The target was a bacterial antibiotic biosynthesis monooxygenase.

Target sequence: MIKVIMERTIKGRNVSEIVRLLRMLRVKAMQQPGYISGETLHAIDDPNSYLVISTWENLKDWEAWFNNPERQKLQAELDKYLEVPTNMRIFTY

Starting nanobody (VHH), numbered sequentially along the chain: QLQLVESGGGLVQAGGSMRLSCAASRNSRIYAMGWHRQAPGKQRELVAKIGIVTIDYADSVKGRFTISRDNTKNTVYLQMNSLKVEDTAVYYCAAQTNRGLFDYWGQGTQVTVSS

Modelled complex:
């Protein structure tokens, strides 16, 4: 079992479109083999900072999702609203 | 920024072997590395990709080429055996980061297979 932690800092004020894209990413991830759970958090001190914590059964299932063309398409759309590329880290127990 | 440096190319006779190396300036947040090649007048094509847990090869090189990684040296290797004239190309190292696309590229190394 692994945790994938993603930090995203949005630019500007396109909150409704960013929320829509994050929800679409979550819905598609939930359909993948090995998906367990996910959370989206906001930084109290920065409304443009989003933290996503997802839990997967294993690295292989997450890697398959990471390389999924639908994920790559949605990520490319989301990237238009980011100050910097998504900061992603993967942890195991 | 991430820098990729290829080495190990050159001239080799058909049927021979060659090993390419690609050193990365950092290891953090690299989720896959791979080799692409481009022959004169042709499109660049994926040759081999090594992810966190998976390895993929182009059909044309399966059984002849082996990709491997040494995480202690931030280095990826391509062992090329049973080389054919058709393998003649510039070989590029590439890295996949958090977007799932190959975002970083080396300068390329020439591999020439003579008959």
């Amino acid at each position: 079992m692994i945790k994938v932690i993603m930090e995203r800092t949005i630019k500007g004020r396109n909150v409704s479109e960013i929320v829509r894209l994050l929800r679409m990413l979550r819905v598609k991830a939930m359909q993948q083999p090995g998906y367990i759970s996910g959370e989206t958090l906001h930084a109290i001190d920065d409304p443009n900072s989003y933290l996503v914590i997802s839990t997967w059964e294993n690295l292989k299932d997450w890697e398959a999702w990471f390389n999924n063309p639908e994920r790559q398409k949605l990520q490319a759309e989301l990237d238009k609203y980011l100050e910097v590329p998504t900061n992603m880290r993967i942890f195991t127990y | 920024q991430l820098q990729l440096v290829e080495s190990g190319g050159g001239l080799v006779q058909a049927g021979g072997s060659m090993r390419l190396s690609c050193a990365a300036s950092r290891n953090s947040r690299i989720y896959a590395m791979g080799w692409h090649r481009q022959a004169p007048g042709k499109q660049r094509e994926l040759v081999a990709k090594i992810g966190i847990v998976t390895i993929d090869y182009a059909d044309s090189v399966k059984g002849r080429f082996t990709i491997s990684r040494d995480n202690t040296k931030n280095t990826v290797y391509l062992q090329m055996n049973s080389l054919k004239v058709e393998d003649t190309a510039v070989y590029y190292c590439a890295a996949q980061t958090n977007r799932g696309l190959f975002d970083y590229w080396g300068q390329g190394t020439q591999v020439t297979v003579s008959s």

All structures and binding effects described here were inferred by computation, and none was observed experimentally.

## Round 1: V53L/T54N

V53L/T54N altered two neighbors in the binder's CDR2. Val53 had rested against target Leu59, Lys60 and Glu63, and both it and Thr54 had hydrogen-bonded to Glu63. The pair was predicted to diminish binding greatly. The variant could not be placed reliably, although larger side chains may have crowded this target helix.

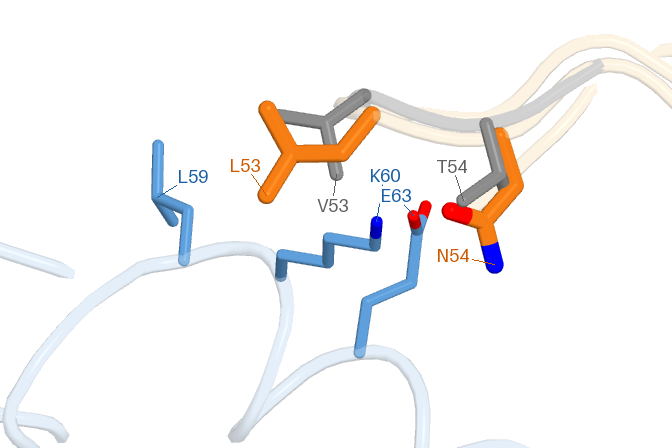
V53L/T54N is overlaid on the earlier pose, with old side chains gray, new ones orange and target Leu59, Lys60 and Glu63 blue. Here and below, any dashes link polar atoms that lie close in one sampled model; the text counts only contacts that most of the models share.

## Round 2: G100T

The starting design remained the reference, and G100T added a side chain to CDR3, where the Gly100 backbone had hydrogen-bonded to target Gln72. Computed binding went down sharply. No dependable complex emerged, perhaps because branched threonine restricted a loop shape open to glycine.

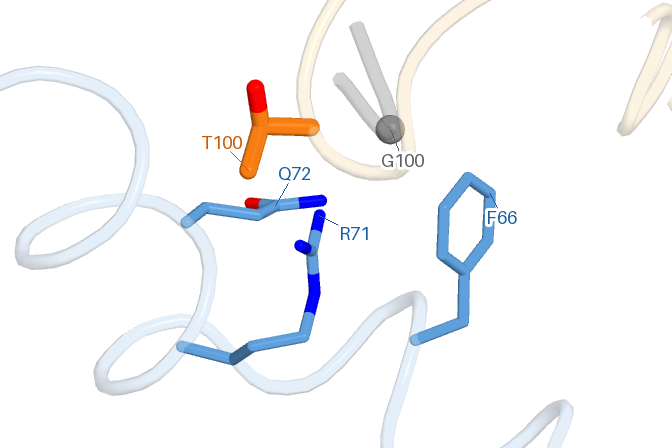
G100T is superimposed on the earlier pose beside target Phe66, Arg71 and Gln72.

## Round 3: Y31L/T54N

Y31L/T54N combined changes in CDR1 and CDR2. Binder Tyr31 had lain against target Phe66, Met88 and Ile90 and hydrogen-bonded to the Met88 backbone, while binder Thr54 had bonded to Glu63. The calculation strongly disfavored the pair and left its placement uncertain. Leucine may have covered the hydrophobic patch poorly, but its effect was not separable from that of T54N.

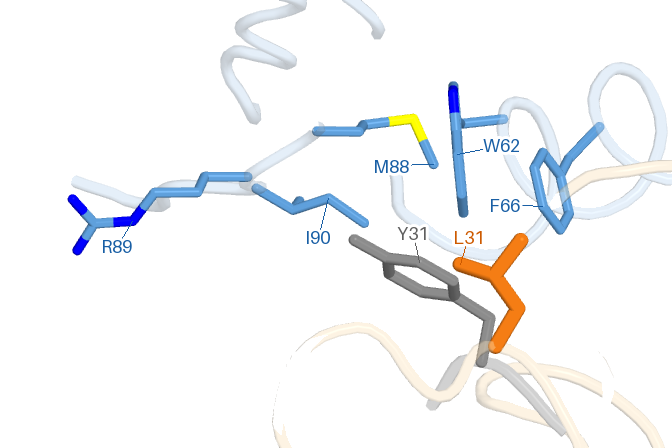
Y31L is overlaid on the earlier pose near target Trp62, Phe66, Met88 and Ile90.

## Round 4: R99K

R99K exchanged one positive residue for another in CDR3, where the Arg99 backbone had hydrogen-bonded to target Arg71. The change was predicted to diminish binding. Preserving the charge apparently did not suffice, though the modelled complex was too uncertain to show why.

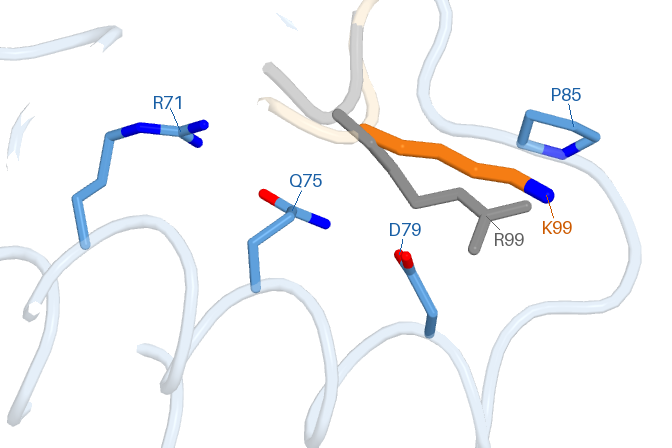
R99K is shown with target Arg71, Gln75, Asp79 and Pro85.

## Round 5: R29N/N98S

R29N/N98S shortened two binder side chains. Arg29 in CDR1 had hydrogen-bonded to target Asn87, while Asn98 in CDR3 had bonded to the target's Thr86 backbone and touched Met88. Computed binding went up, and the variant became the reference.

Asn29 only grazed the target. Ser98 kept its predecessor's contacts, settled against Thr86 and added a backbone hydrogen bond to target Arg71. The smaller serine may have seated CDR3 more closely, although neither change was tested alone.

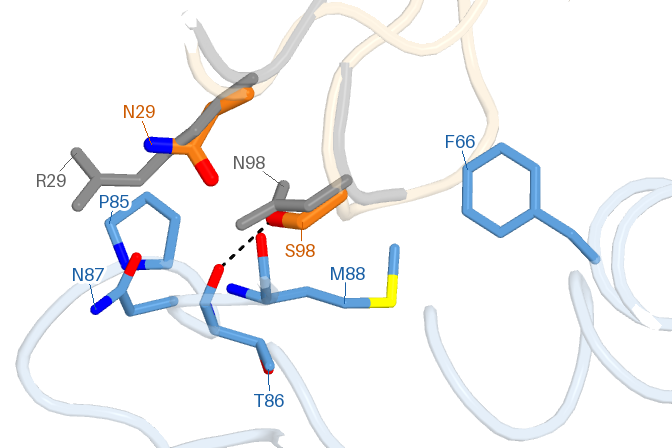
R29N/N98S appears with target Phe66, Pro85, Thr86, Asn87 and Met88.

## Round 6: K49H

K49H replaced the CDR2 lysine that had hydrogen-bonded to Asn67 on a target helix. It was strongly disfavored by the calculation, which found no reliable binding orientation. Histidine, being shorter and less flexible, may have been unable to reach the same partner.

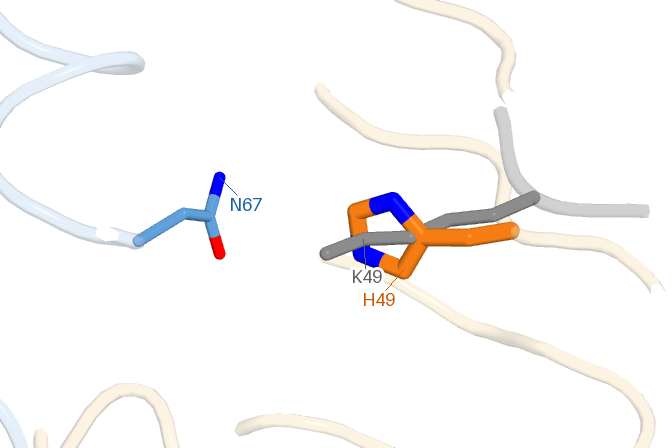
K49H is shown beside target Asn67.

## Round 7: I52R

I52R introduced a charge into CDR2, where Ile52 had nestled against target Leu59 and Trp62 and bonded through its backbone to Glu63. Computed binding went down steeply. The complex was poorly defined, but a plausible cause was the cost of stripping water from arginine against a nonpolar surface.

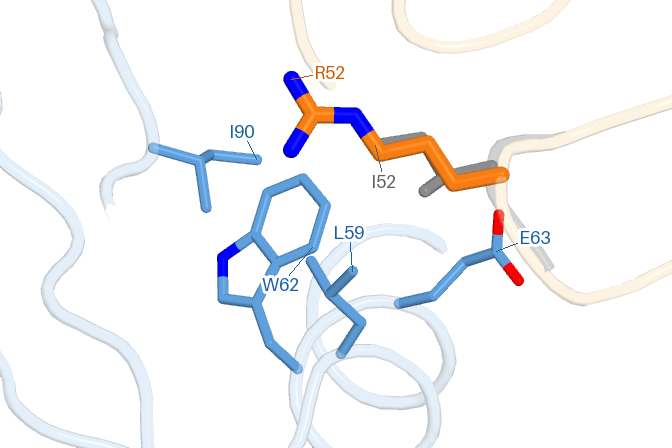
I52R is laid onto the earlier pose with target Leu59, Trp62, Glu63 and Ile90.

## Round 8: V53K/Q96W

V53K/Q96W enlarged two binder residues. Val53 had contacted target Leu59, Lys60 and Glu63, and Gln96 in CDR3 had leaned on target Phe66 while hydrogen-bonding to Asn67. Together the changes were predicted to diminish binding severely, and no trustworthy arrangement was found. The new lysine might have been repelled by Lys60, or tryptophan might have been too bulky for the glutamine's place.

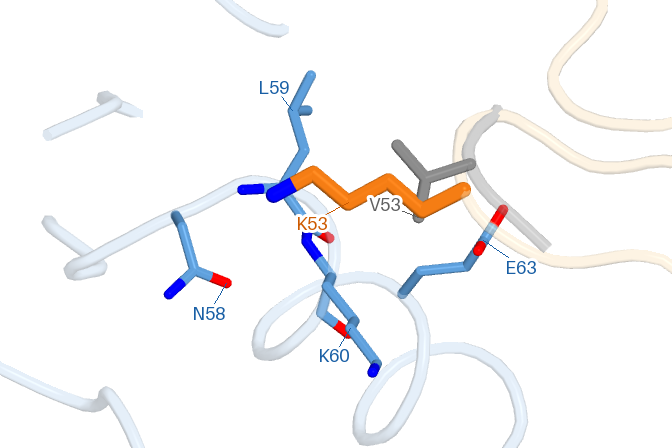
V53K is overlaid on the earlier pose beside target Asn58, Leu59, Lys60 and Glu63.

## Round 9: Q96N/S98Q

Q96N/S98Q shortened one CDR3 side chain and lengthened another. Gln96 had engaged target Phe66 and Asn67, and Ser98 had engaged target Arg71, Thr86 and Met88. The calculation heavily disfavored the combination. Asn96 merely brushed Phe66, and Gln98 lay against target Pro85 instead. Both positions lost their hydrogen bonds, suggesting that polar groups here also needed a suitable reach.

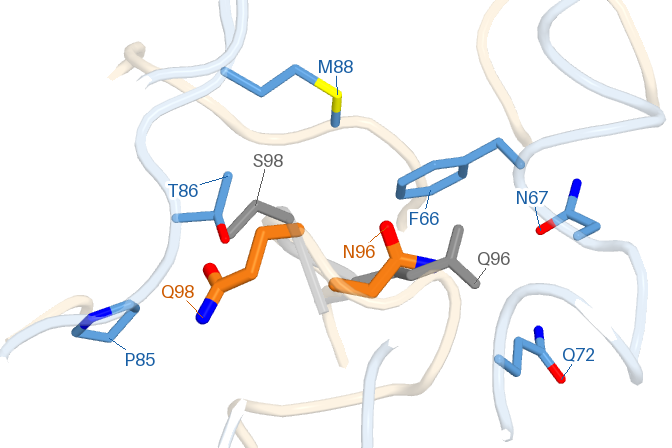
Q96N/S98Q is shown with target Phe66, Asn67, Pro85, Thr86 and Met88.

## Round 10: Y31R/R99K

Y31R/R99K replaced the binder tyrosine covering target Phe66, Met88 and Ile90, along with binder Arg99, which in this reference formed a salt bridge with target Asp79. Computed binding went down markedly, and the variant had no well-defined position. A charge probably suited the hydrophobic patch poorly, though R99K had also been disfavored alone.

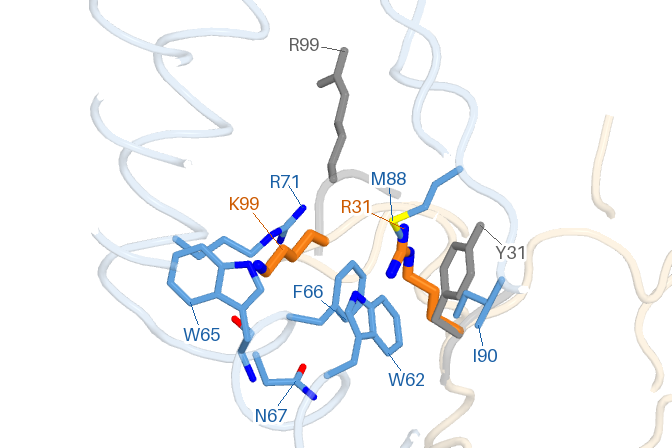
Y31R/R99K is superimposed on the earlier pose near target Trp62, Phe66, Arg71, Met88 and Ile90.

## Round 11: V53H

V53H changed only the CDR2 valine lying against target Leu59, Lys60 and Glu63. It was predicted to diminish binding greatly, and its contacts could not be assigned with confidence. Together with the paired leucine and lysine variants, this suggested that the helix surface preferred a compact side chain.

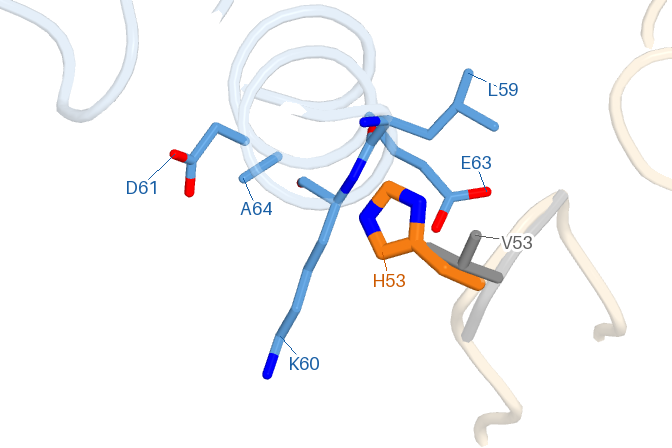
V53H is laid onto the earlier pose beside target Leu59, Lys60, Glu63 and Ala64.

## Round 12: T97G

T97G removed the side chain of Thr97, a CDR3 residue in only glancing contact with target Phe66. The change was favored by the calculation and was carried into the new reference. Gly97 touched Phe66 just as lightly, so its contacts did not explain the gain. Greater backbone freedom may have helped the loop settle.

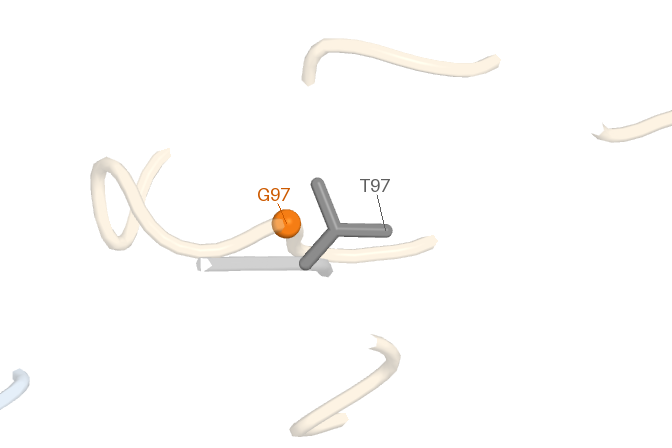
T97G is shown with no target residue near enough to be drawn.

## Round 13: Y31G/G97A

Y31G/G97A removed a ring from CDR1 and added a methyl group to CDR3. Tyr31 had covered target Phe66 and Met88 and bonded to the latter's backbone, whereas Gly97 had scarcely met Phe66. Computed binding went down sharply.

Both new residues only skimmed Phe66. Binder Ile30 gained contact with Met88, but binder Asn29 lost hydrogen bonds it had by then formed to target Asn87 and Met88, and binder Ile52 parted from target Trp62. Losing the ring may have unsettled its surroundings, although alanine could have contributed.

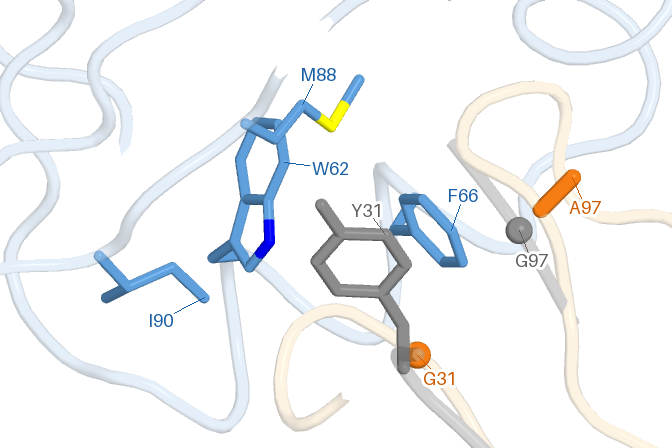
Y31G/G97A appears with target Trp62, Phe66, Met88 and Ile90.

## Round 14: Y31F/R99S

Y31F/R99S took the hydroxyl from binder Tyr31, which had contacted target Phe66 and Met88. It also shortened binder Arg99, which had lain along target Gln75 and Asp79 with a backbone bond to Arg71. The pair was predicted to boost binding and became the reference.

Phe31 gave up the hydrogen bond to the Met88 backbone but contacted target Trp62, Phe66, Met88 and Ile90, while Ser99 hardly met the target. Fuller burial of a nonpolar ring plausibly outweighed the lost bonds, though neither change was isolated.

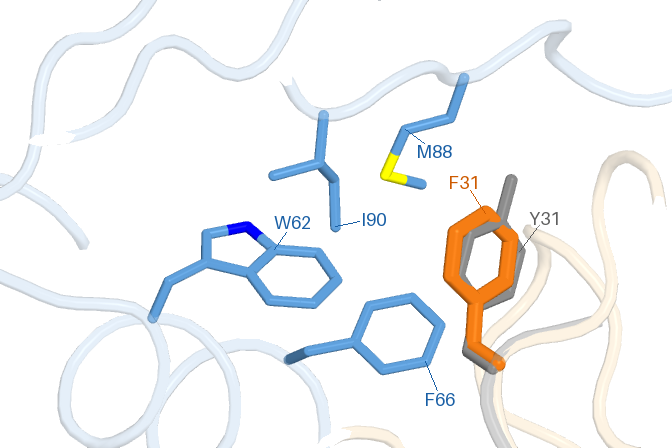
Y31F is shown among target Trp62, Phe66, Met88 and Ile90.

## Round 15: Q96Y/L101F

Q96Y/L101F placed two aromatic rings in CDR3. Gln96 had touched target Phe66 and hydrogen-bonded to Asn67, and Leu101 had just reached target Gln72. The variant was strongly disfavored by the calculation.

Phe101 rested on Gln72, but Tyr96 made only marginal contacts. Binder Lys49 also lost its bond to Asn67, and binder Ile52 its contact with target Trp62. The added bulk may have displaced both of Asn67's partners.

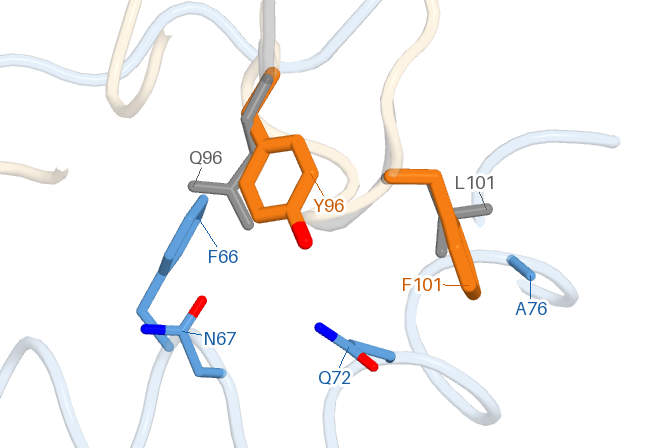
Q96Y/L101F is shown with target Phe66, Asn67, Gln72 and Ala76.

## Round 16: F31V/S99G

F31V/S99G trimmed binder Phe31, which had spanned target Trp62, Phe66, Met88 and Ile90, and binder Ser99, which had grazed target Arg71, Gln75 and Asp79. Computed binding went down by a wide margin. Val31 kept Trp62 and Phe66 but lost Met88 and Ile90, while Gly99 stayed peripheral and binder Asn29 drew against target Asn87. Valine was probably too small to bridge helix and strand, although glycine may also have loosened CDR3.

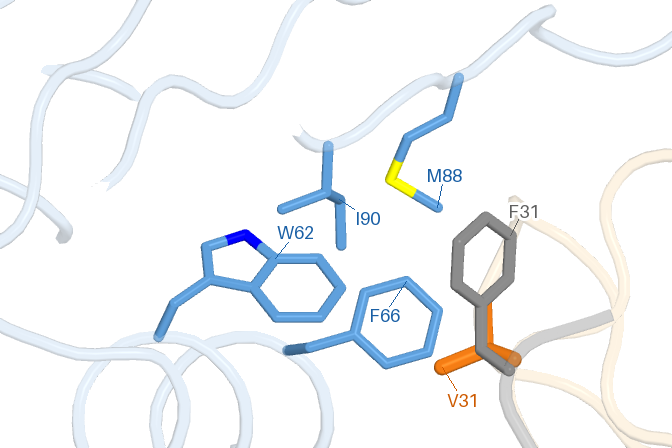
F31V appears beside target Trp62, Phe66, Met88 and Ile90.

## Round 17: G100T

G100T was applied to the current reference, whose Gly100 backbone still bonded to target Gln72. The change was predicted to diminish binding. Thr100 kept that bond and lay against target Gln72, Gln75 and Ala76, but binder Gln96 lost its bond to target Asn67, and binder Ile52 left target Trp62. The local gain seemed to come at the expense of the wider fit.

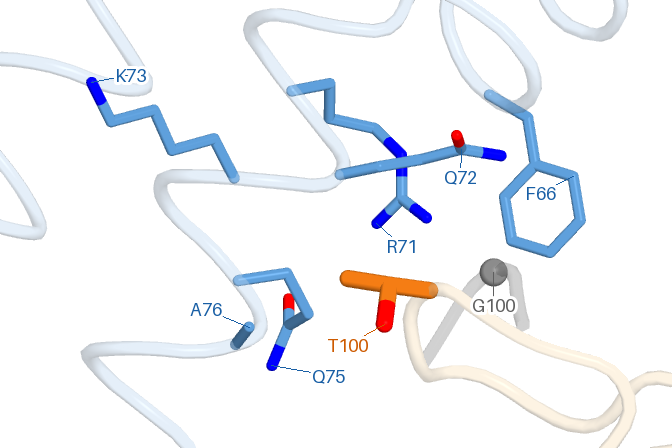
G100T is shown with target Phe66, Arg71, Gln72, Gln75 and Ala76.

## Round 18: G97Y/S98E

G97Y/S98E enlarged adjacent CDR3 residues. Gly97 had brushed target Phe66, while Ser98 had bonded to target Arg71 and Thr86 and touched Met88. The calculation strongly disfavored the pair. Both new side chains lay against target Pro85 and binder Ser99 met target Gln75, but the hydrogen bonds at position 98 were gone. As in round 9, a longer residue may not have fitted the serine's niche.

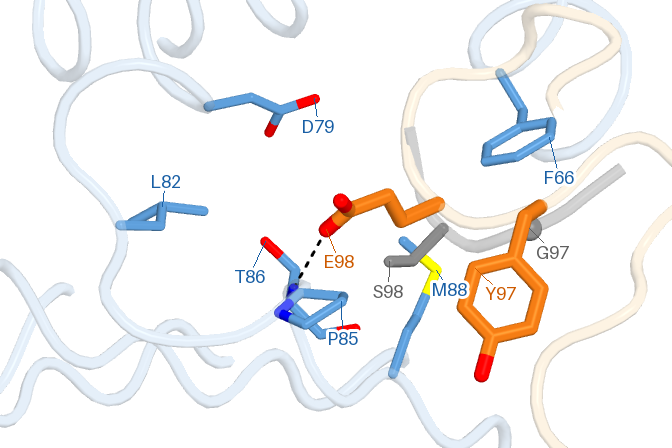
G97Y/S98E appears with target Phe66, Asp79, Pro85, Thr86 and Met88.

## Round 19: I52F

I52F put a ring in CDR2, where Ile52 had contacted target Leu59 and Trp62 and bonded through its backbone to Glu63. Computed binding was essentially unchanged, and the reference was retained. Phe52 preserved those contacts and reached target Ile90, while binder Thr54 no longer pressed against Glu63. The gain and loss may have offset each other.

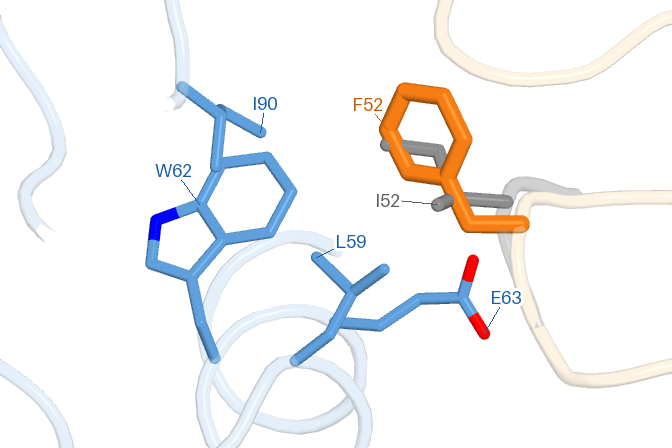
I52F is shown with target Leu59, Trp62, Glu63 and Ile90.

## The resulting design and the target's preferences

The best design was the round 14 variant, which carried R29N/Y31F/T97G/N98S/R99S. Its interface was modelled with confidence, and its computed binding was far above that of the starting nanobody.

Final sequence: QLQLVESGGGLVQAGGSMRLSCAASRNSNIFAMGWHRQAPGKQRELVAKIGIVTIDYADSVKGRFTISRDNTKNTVYLQMNSLKVEDTAVYYCAAQGSSGLFDYWGQGTQVTVSS

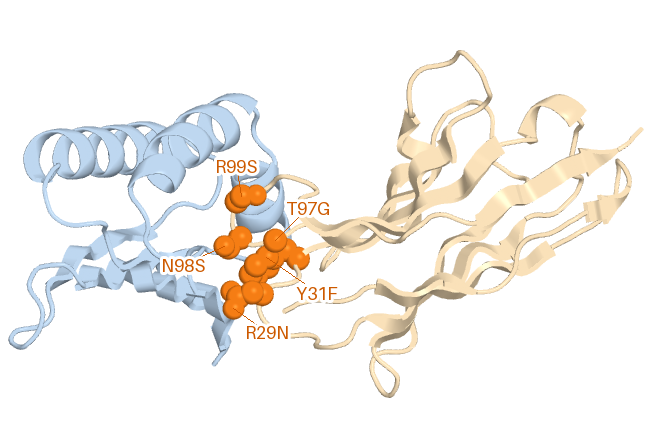
The final complex is shown with the target pale blue, the binder pale orange and the side chains differing from the start as orange spheres.

The predictions favored an aromatic ring at binder position 31, with phenylalanine spanning target Trp62, Phe66, Met88 and Ile90. Variants with smaller or charged residues there were disfavored, though each carried a second change. In CDR2, they favored a hydrophobic residue at 52, either isoleucine or phenylalanine, followed by compact Val53 and Thr54, all three hydrogen-bonding to target Glu63.

Around this core, the calculation preferred polar side chains of suitable length: binder Lys49 and Gln96 for target Asn67, and a small Ser98 for target Arg71 and Thr86. Binder Asn29 bonded to the target strand at Asn87 and Met88. Glycine was favored over threonine at binder positions 97 and 100, the latter bonding through its backbone to target Gln72, while position 99 made little contact in the best design. The predictions argued against arginine at 52, bulk at 53 or 96 to 98, and new peripheral contacts gained at the cost of established hydrogen bonds.